Client: How does the starting design, a 75-residue minibinder, sit on the TonB C-terminal domain-containing protein of Paremcibacter congregatus?

Target: MMNIKHMIKIAVATALISLPFVSVNSASANEVADWQGKVGQKIAKKQIYPRSAMRKEIEGSAKIKVSIARTGEIKNFEMIEKTGHDVLDQEVPKLMDRLNPLPTPPASLTDDQLSFVMPISWRLQ

Starting binder: DDEDDDFYTRIHILSIAININTSYITSLVTRLLENEDGDDEEDARLLKALAAAAATRAAQIKALQELQNQMESAQ

Consultant: Its first helix lays I13, I16, I20 and Y24 along the target's helix from V32 to A44 and the nearby strand around F116. Its second helix covers target V12 and L16, with D40 and D43 pairing with target K5 and K9. Every structure and binding effect here is computed, not measured.

Client: Round one edits R to H at position 31, which grazes target T110 and D112. Does that raise, lower or preserve binding?

Consultant: It lowers predicted binding, so the start remains the incumbent, our best so far. Histidine hydrogen-bonds to target D112, but being mostly neutral, it may suit that acid less well.

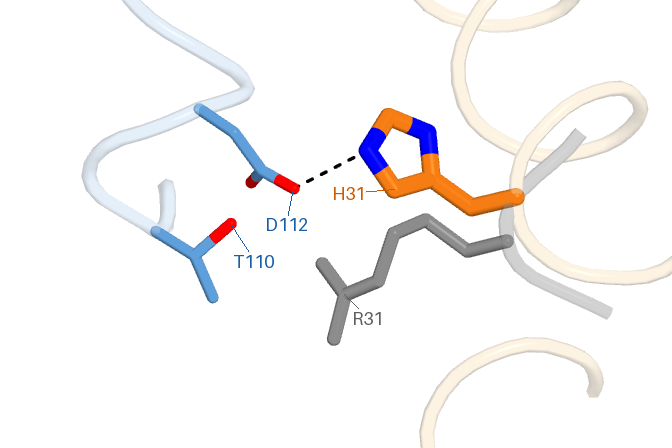
R to H at position 31 near target T110 and D112, with the old side chain gray, the new orange and target residues blue. Only one of the repeated predictions is pictured each time, with dashes for its possible hydrogen bonds; the description keeps to bonds found in a majority of the models.

Client: Take R to K at position 31 with L to F at position 50, where leucine rests on target A13, L16 and I17. Does this exceed, retain or fall short of the incumbent's binding?

Consultant: It roughly retains it in the prediction, and the incumbent stays. Lysine only brushes target D112, and phenylalanine covers the same patch. The pose shifts, trading some contacts for others.

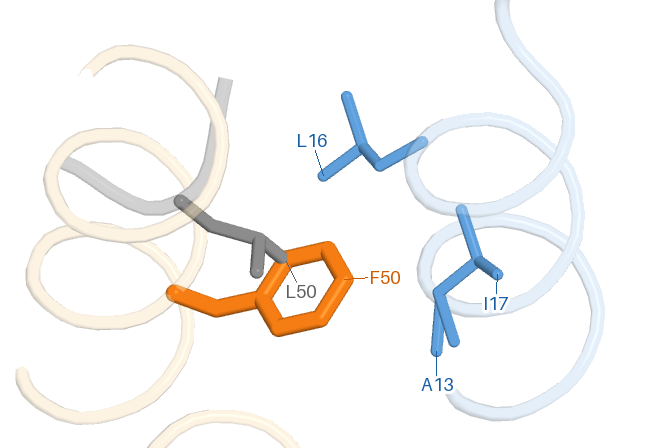
L to F at position 50, with target A13, L16 and I17.

Client: What is expected of S to I at position 23, which lightly touches target V117?

Consultant: Probably much diminished binding. No reliable pose emerges; a bulky, branched side chain may not fit so near the target's strand.

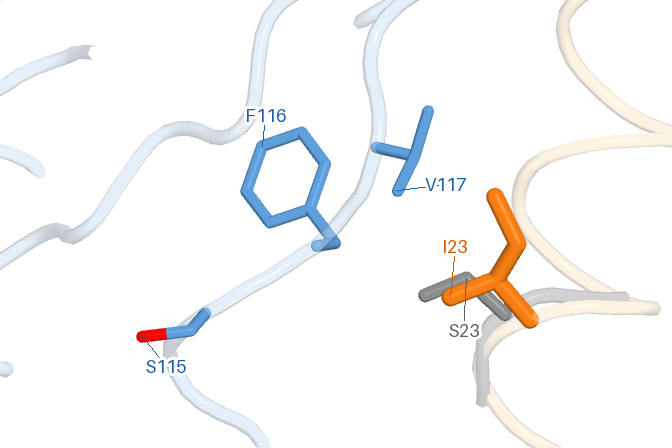
S to I at position 23, overlaid on the incumbent's pose, with target S115, F116 and V117.

Client: How does binding respond to R to K at position 31, beside target D112, plus Q to E at position 65, which has no lasting target contact?

Consultant: It is predicted to drop. Lysine forms a salt bridge with target D112 and a hydrogen bond to T110, while the glutamate finds no partner. These contacts don't explain the decline.

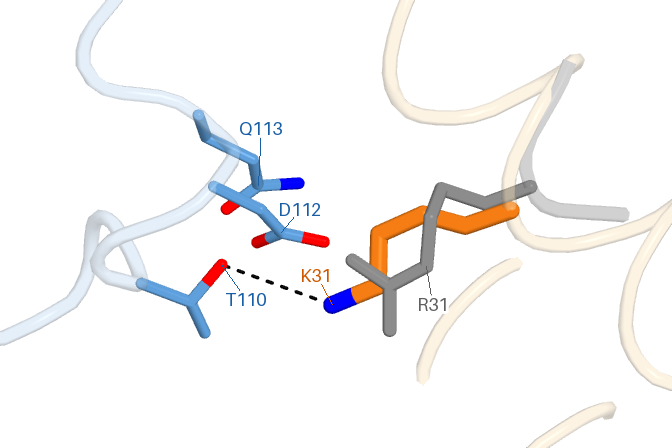
R to K at position 31, with target T110, D112 and Q113.

Client: Serine 15 also lacks a steady partner. How does S to E at position 15 compare with the incumbent?

Consultant: It exceeds it in predicted binding and becomes the incumbent. Glutamate reaches target R123, and that added salt bridge likely explains the gain. Binder S23 also hydrogen-bonds to the backbone of target V117, and binder Q60 to target Q36.

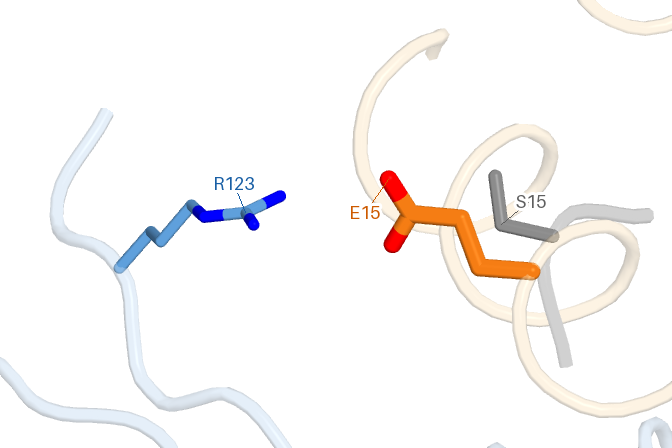
S to E at position 15, with target R123.

Client: What should we expect from A to G at position 52, now resting against target V24?

Consultant: Probably improved binding, and the edit is carried forward. Glycine only skims target V24 and A29, while binder T56 gains contact with target A33. Removing a methyl group may let the second helix settle better.

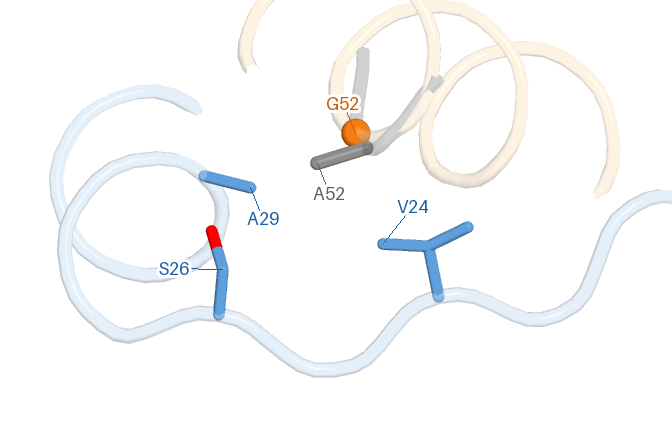
A to G at position 52, with target V24, S26 and A29.

Client: Isoleucine 13 lies over target G40, Q41 and A44. Does I to T at position 13 strengthen, weaken or preserve binding?

Consultant: It sharply weakens predicted binding. Threonine keeps target G40 and Q41 but loses A44. Small glycine and alanine residues leave a shallow surface that a longer, nonpolar side chain presumably covers better.

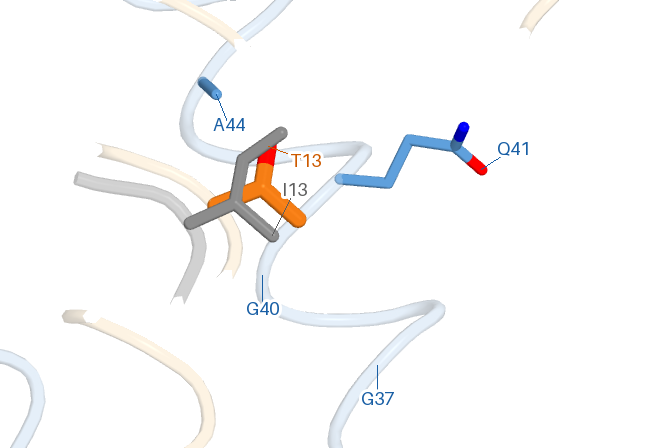
I to T at position 13, with target G40, Q41 and A44.

Client: Tyrosine 8 leans on target Q125. Where does Y to H at position 8 stand against the incumbent?

Consultant: It falls far short in predicted binding. Histidine still meets target Q125, but binder H12 loses target I120. The larger ring may steady this end, though the contacts hardly account for such a drop.

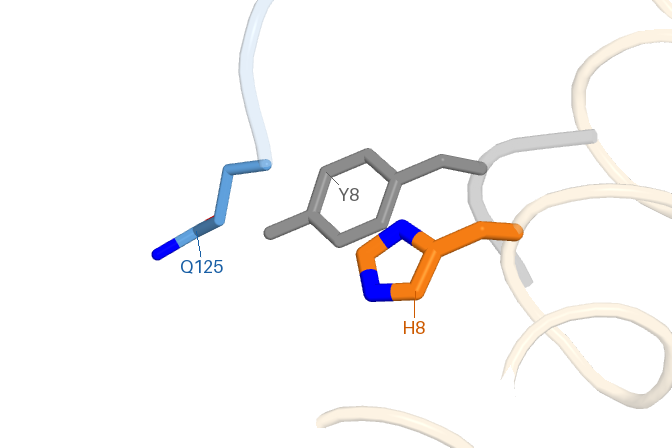
Y to H at position 8, with target Q125.

Client: What is the outlook for Y to F at position 24, nestled against target V32, L109 and Q113?

Consultant: Probably diminished binding. Phenylalanine adds target W35 and F116, yet farther along, binder Y8 loses target Q125 and binder H12 loses target Q47 and I120. Without the hydroxyl, the helix may seat differently, gaining locally at the far end's expense.

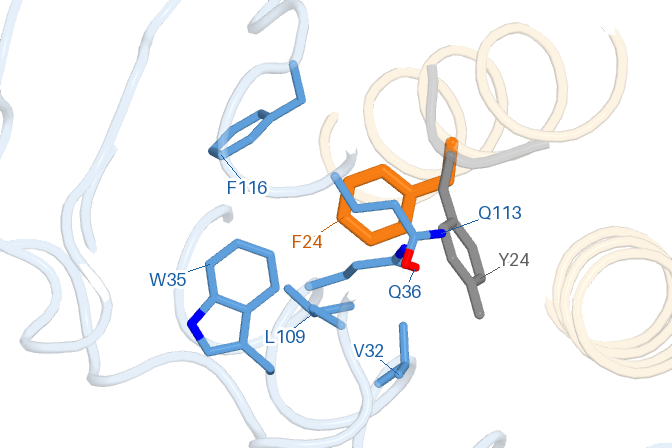
Y to F at position 24, with target V32, W35, L109, Q113 and F116.

Client: Aspartate 40 forms a salt bridge with target K5. What does D to T at position 40 do to binding?

Consultant: It lowers it greatly, by prediction. Threonine holds no steady contact, and several first-helix contacts go too, including binder I16 with target P119. The charge pair may help anchor the whole pose.

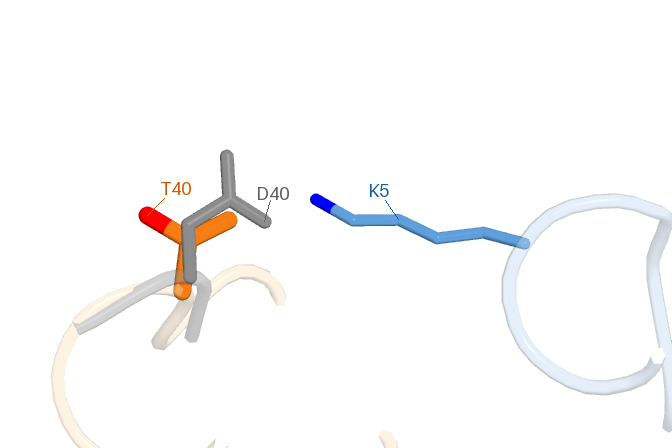
D to T at position 40, with the old binder overlaid on the new pose, beside target K5.

Client: Consider E to H at position 36, a loop residue against target H6, with A to D at position 55, against target V22. Does the pair beat, match or trail the incumbent?

Consultant: It trails in predicted binding. Histidine grazes target H6 and K9, aspartate meets target V24 and A29, and binder Y8 and H12 lose contacts. An acid on that nonpolar patch may be costly, but neither edit is isolated.

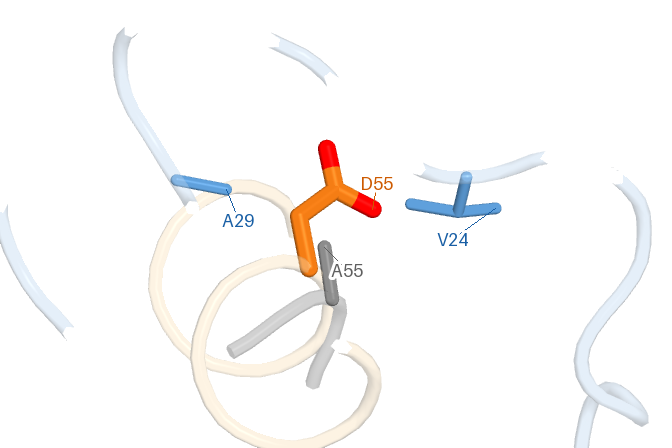
A to D at position 55, with the old binder overlaid on the new pose, beside target V24 and A29.

Client: What is expected of I to W at position 20, which sits among target Q36, V39 and F116?

Consultant: Probably far weaker binding, with no dependable pose. This site between the target's helix and strand seems fitted to isoleucine, and tryptophan is likely too large.

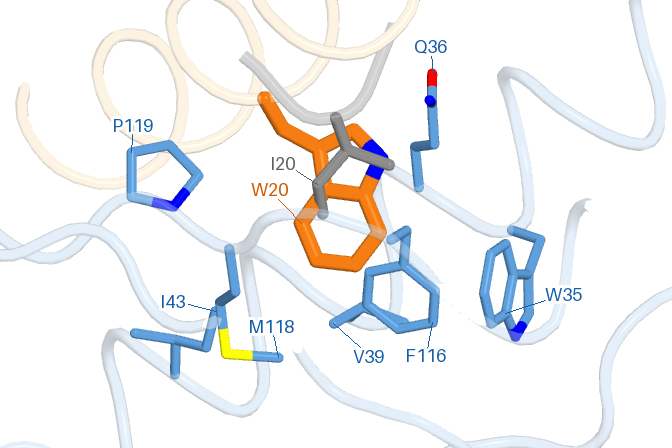
I to W at position 20, with target Q36, V39, F116 and M118.

Client: Does D to Y at position 40, replacing the partner of target K5, raise, lower or preserve binding?

Consultant: It lowers predicted binding. Tyrosine only brushes target K5, though binder D37 now contacts that lysine, perhaps softening the loss. Both neutral replacements suggest the negative charge matters.

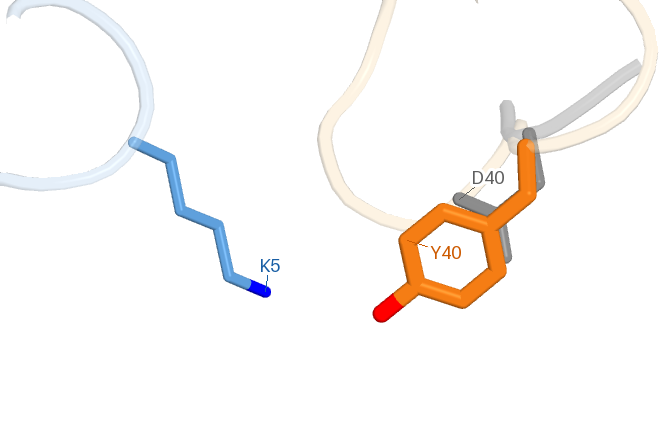
D to Y at position 40, with target K5.

Client: Take I to L at position 16, against target G40, I43 and P119, with I to V at position 20, against target Q36, V39 and F116. How does this compare with the incumbent?

Consultant: It falls far short in predicted binding, and no convincing pose forms. Both edits stay hydrophobic, so shape probably matters here, though either or both could be responsible.

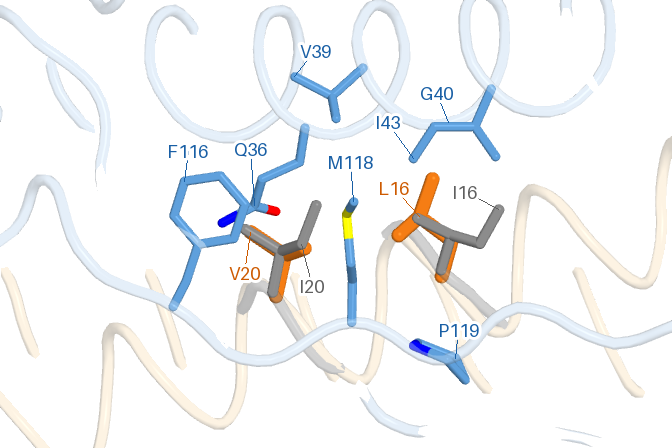
I to L at position 16 and I to V at position 20, overlaid on the incumbent's pose, with target V39, I43, F116 and P119.

Client: In the incumbent, S27 hydrogen-bonds to target Q113 and R31 makes a salt bridge with target D112. What should follow from S to T at position 27 with R to E at position 31?

Consultant: Probably much diminished binding. Threonine touches target Q113 without the hydrogen bond. Glutamate bonds to Q113 instead, but sits close to target D112. Repulsion between the acids is plausible, although the threonine may contribute.

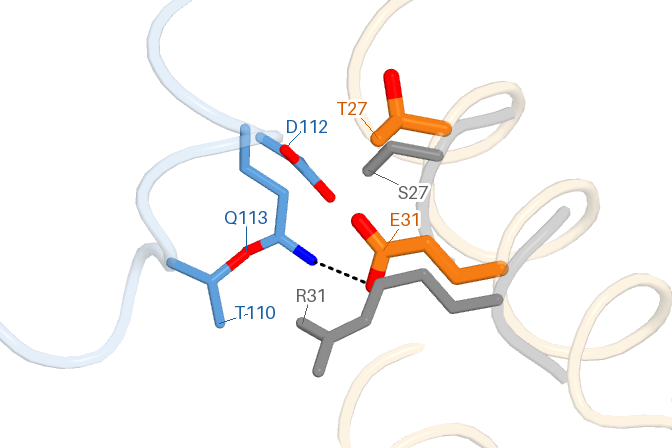
S to T at position 27 and R to E at position 31, with target T110, D112 and Q113.

Client: How does binding respond to L to F at position 32, against target K9, plus L to F at position 50, against target A13 and L16?

Consultant: It is predicted to fall. F32 keeps a backbone hydrogen bond to target K9 and adds V12 and A13, while F50 holds only target L16. The pose shifts and binder Y8 and H12 lose contacts, perhaps because the rings together crowd the target's helix.

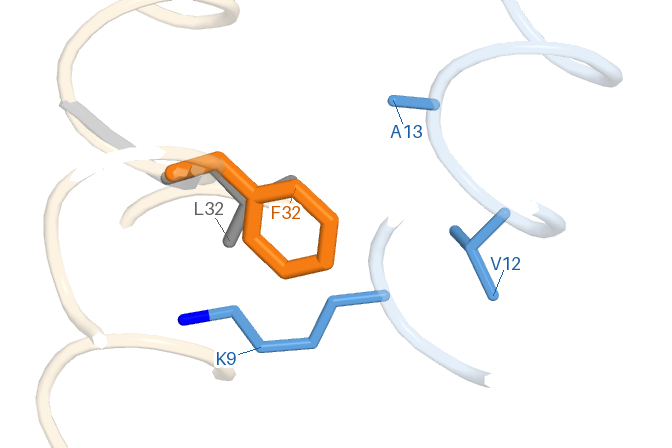
L to F at position 32, with the old binder overlaid on the new pose, beside target K9, V12 and A13.

Client: Histidine 12 hydrogen-bonds to target Q47 and touches I120 and S121, while arginine 31 pairs with target D112. Does H to Y at position 12 with R to K at position 31 exceed, retain or fall short of the incumbent's binding?

Consultant: It exceeds it in the prediction and becomes the incumbent. Tyrosine keeps the bond to target Q47, lies against it, and adds a hydrogen bond to the backbone of target S121. Lysine preserves the salt bridge. Tyrosine's reach may explain the gain, but neither edit appears alone.

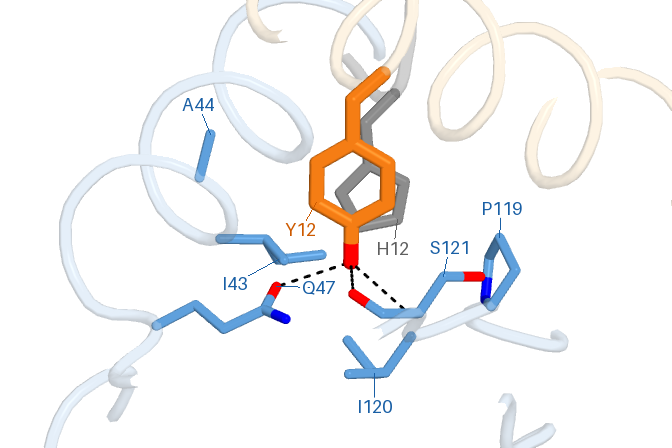
H to Y at position 12, with target Q47, I120 and S121.

Client: Which design is best overall?

Consultant: This one, with far better predicted binding than the start and a confidently modelled interface. It carries H to Y at position 12, S to E at position 15, R to K at position 31 and A to G at position 52.

Final binder: DDEDDDFYTRIYILEIAININTSYITSLVTKLLENEDGDDEEDARLLKALAGAAATRAAQIKALQELQNQMESAQ

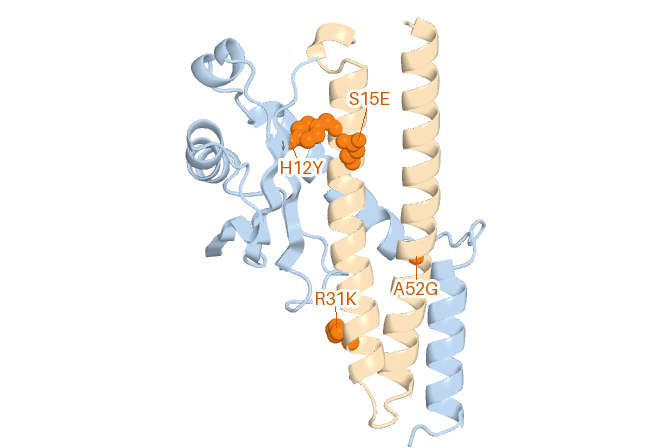
The final complex, with the target pale blue, the binder pale orange and side chains that differ from the start as orange spheres.

Client: What does this target want from a binder?

Consultant: The predictions favor a closely fitted hydrophobic core, with isoleucines at binder positions 13, 16 and 20 along the target's helix from Q36 to A44. They favor tyrosines at binder positions 8 and 24, and probably at 12, where it bonds to target Q47 and S121. Small residues suit binder positions 23 and 52: serine by the target's strand and glycine by its V24.

Around that core, they favor complementary charges: acids at binder positions 15 and 40 for target R123 and K5, and lysine or arginine at binder position 31 for target D112.

They disfavor reshaping the core isoleucines, adding bulk at position 23 and neutralizing position 40. On evidence from paired edits only, also avoid acids at 31 or 55, and phenylalanines at both 32 and 50. Extra local contacts can accompany weaker predicted binding when the first helix loses its hold elsewhere.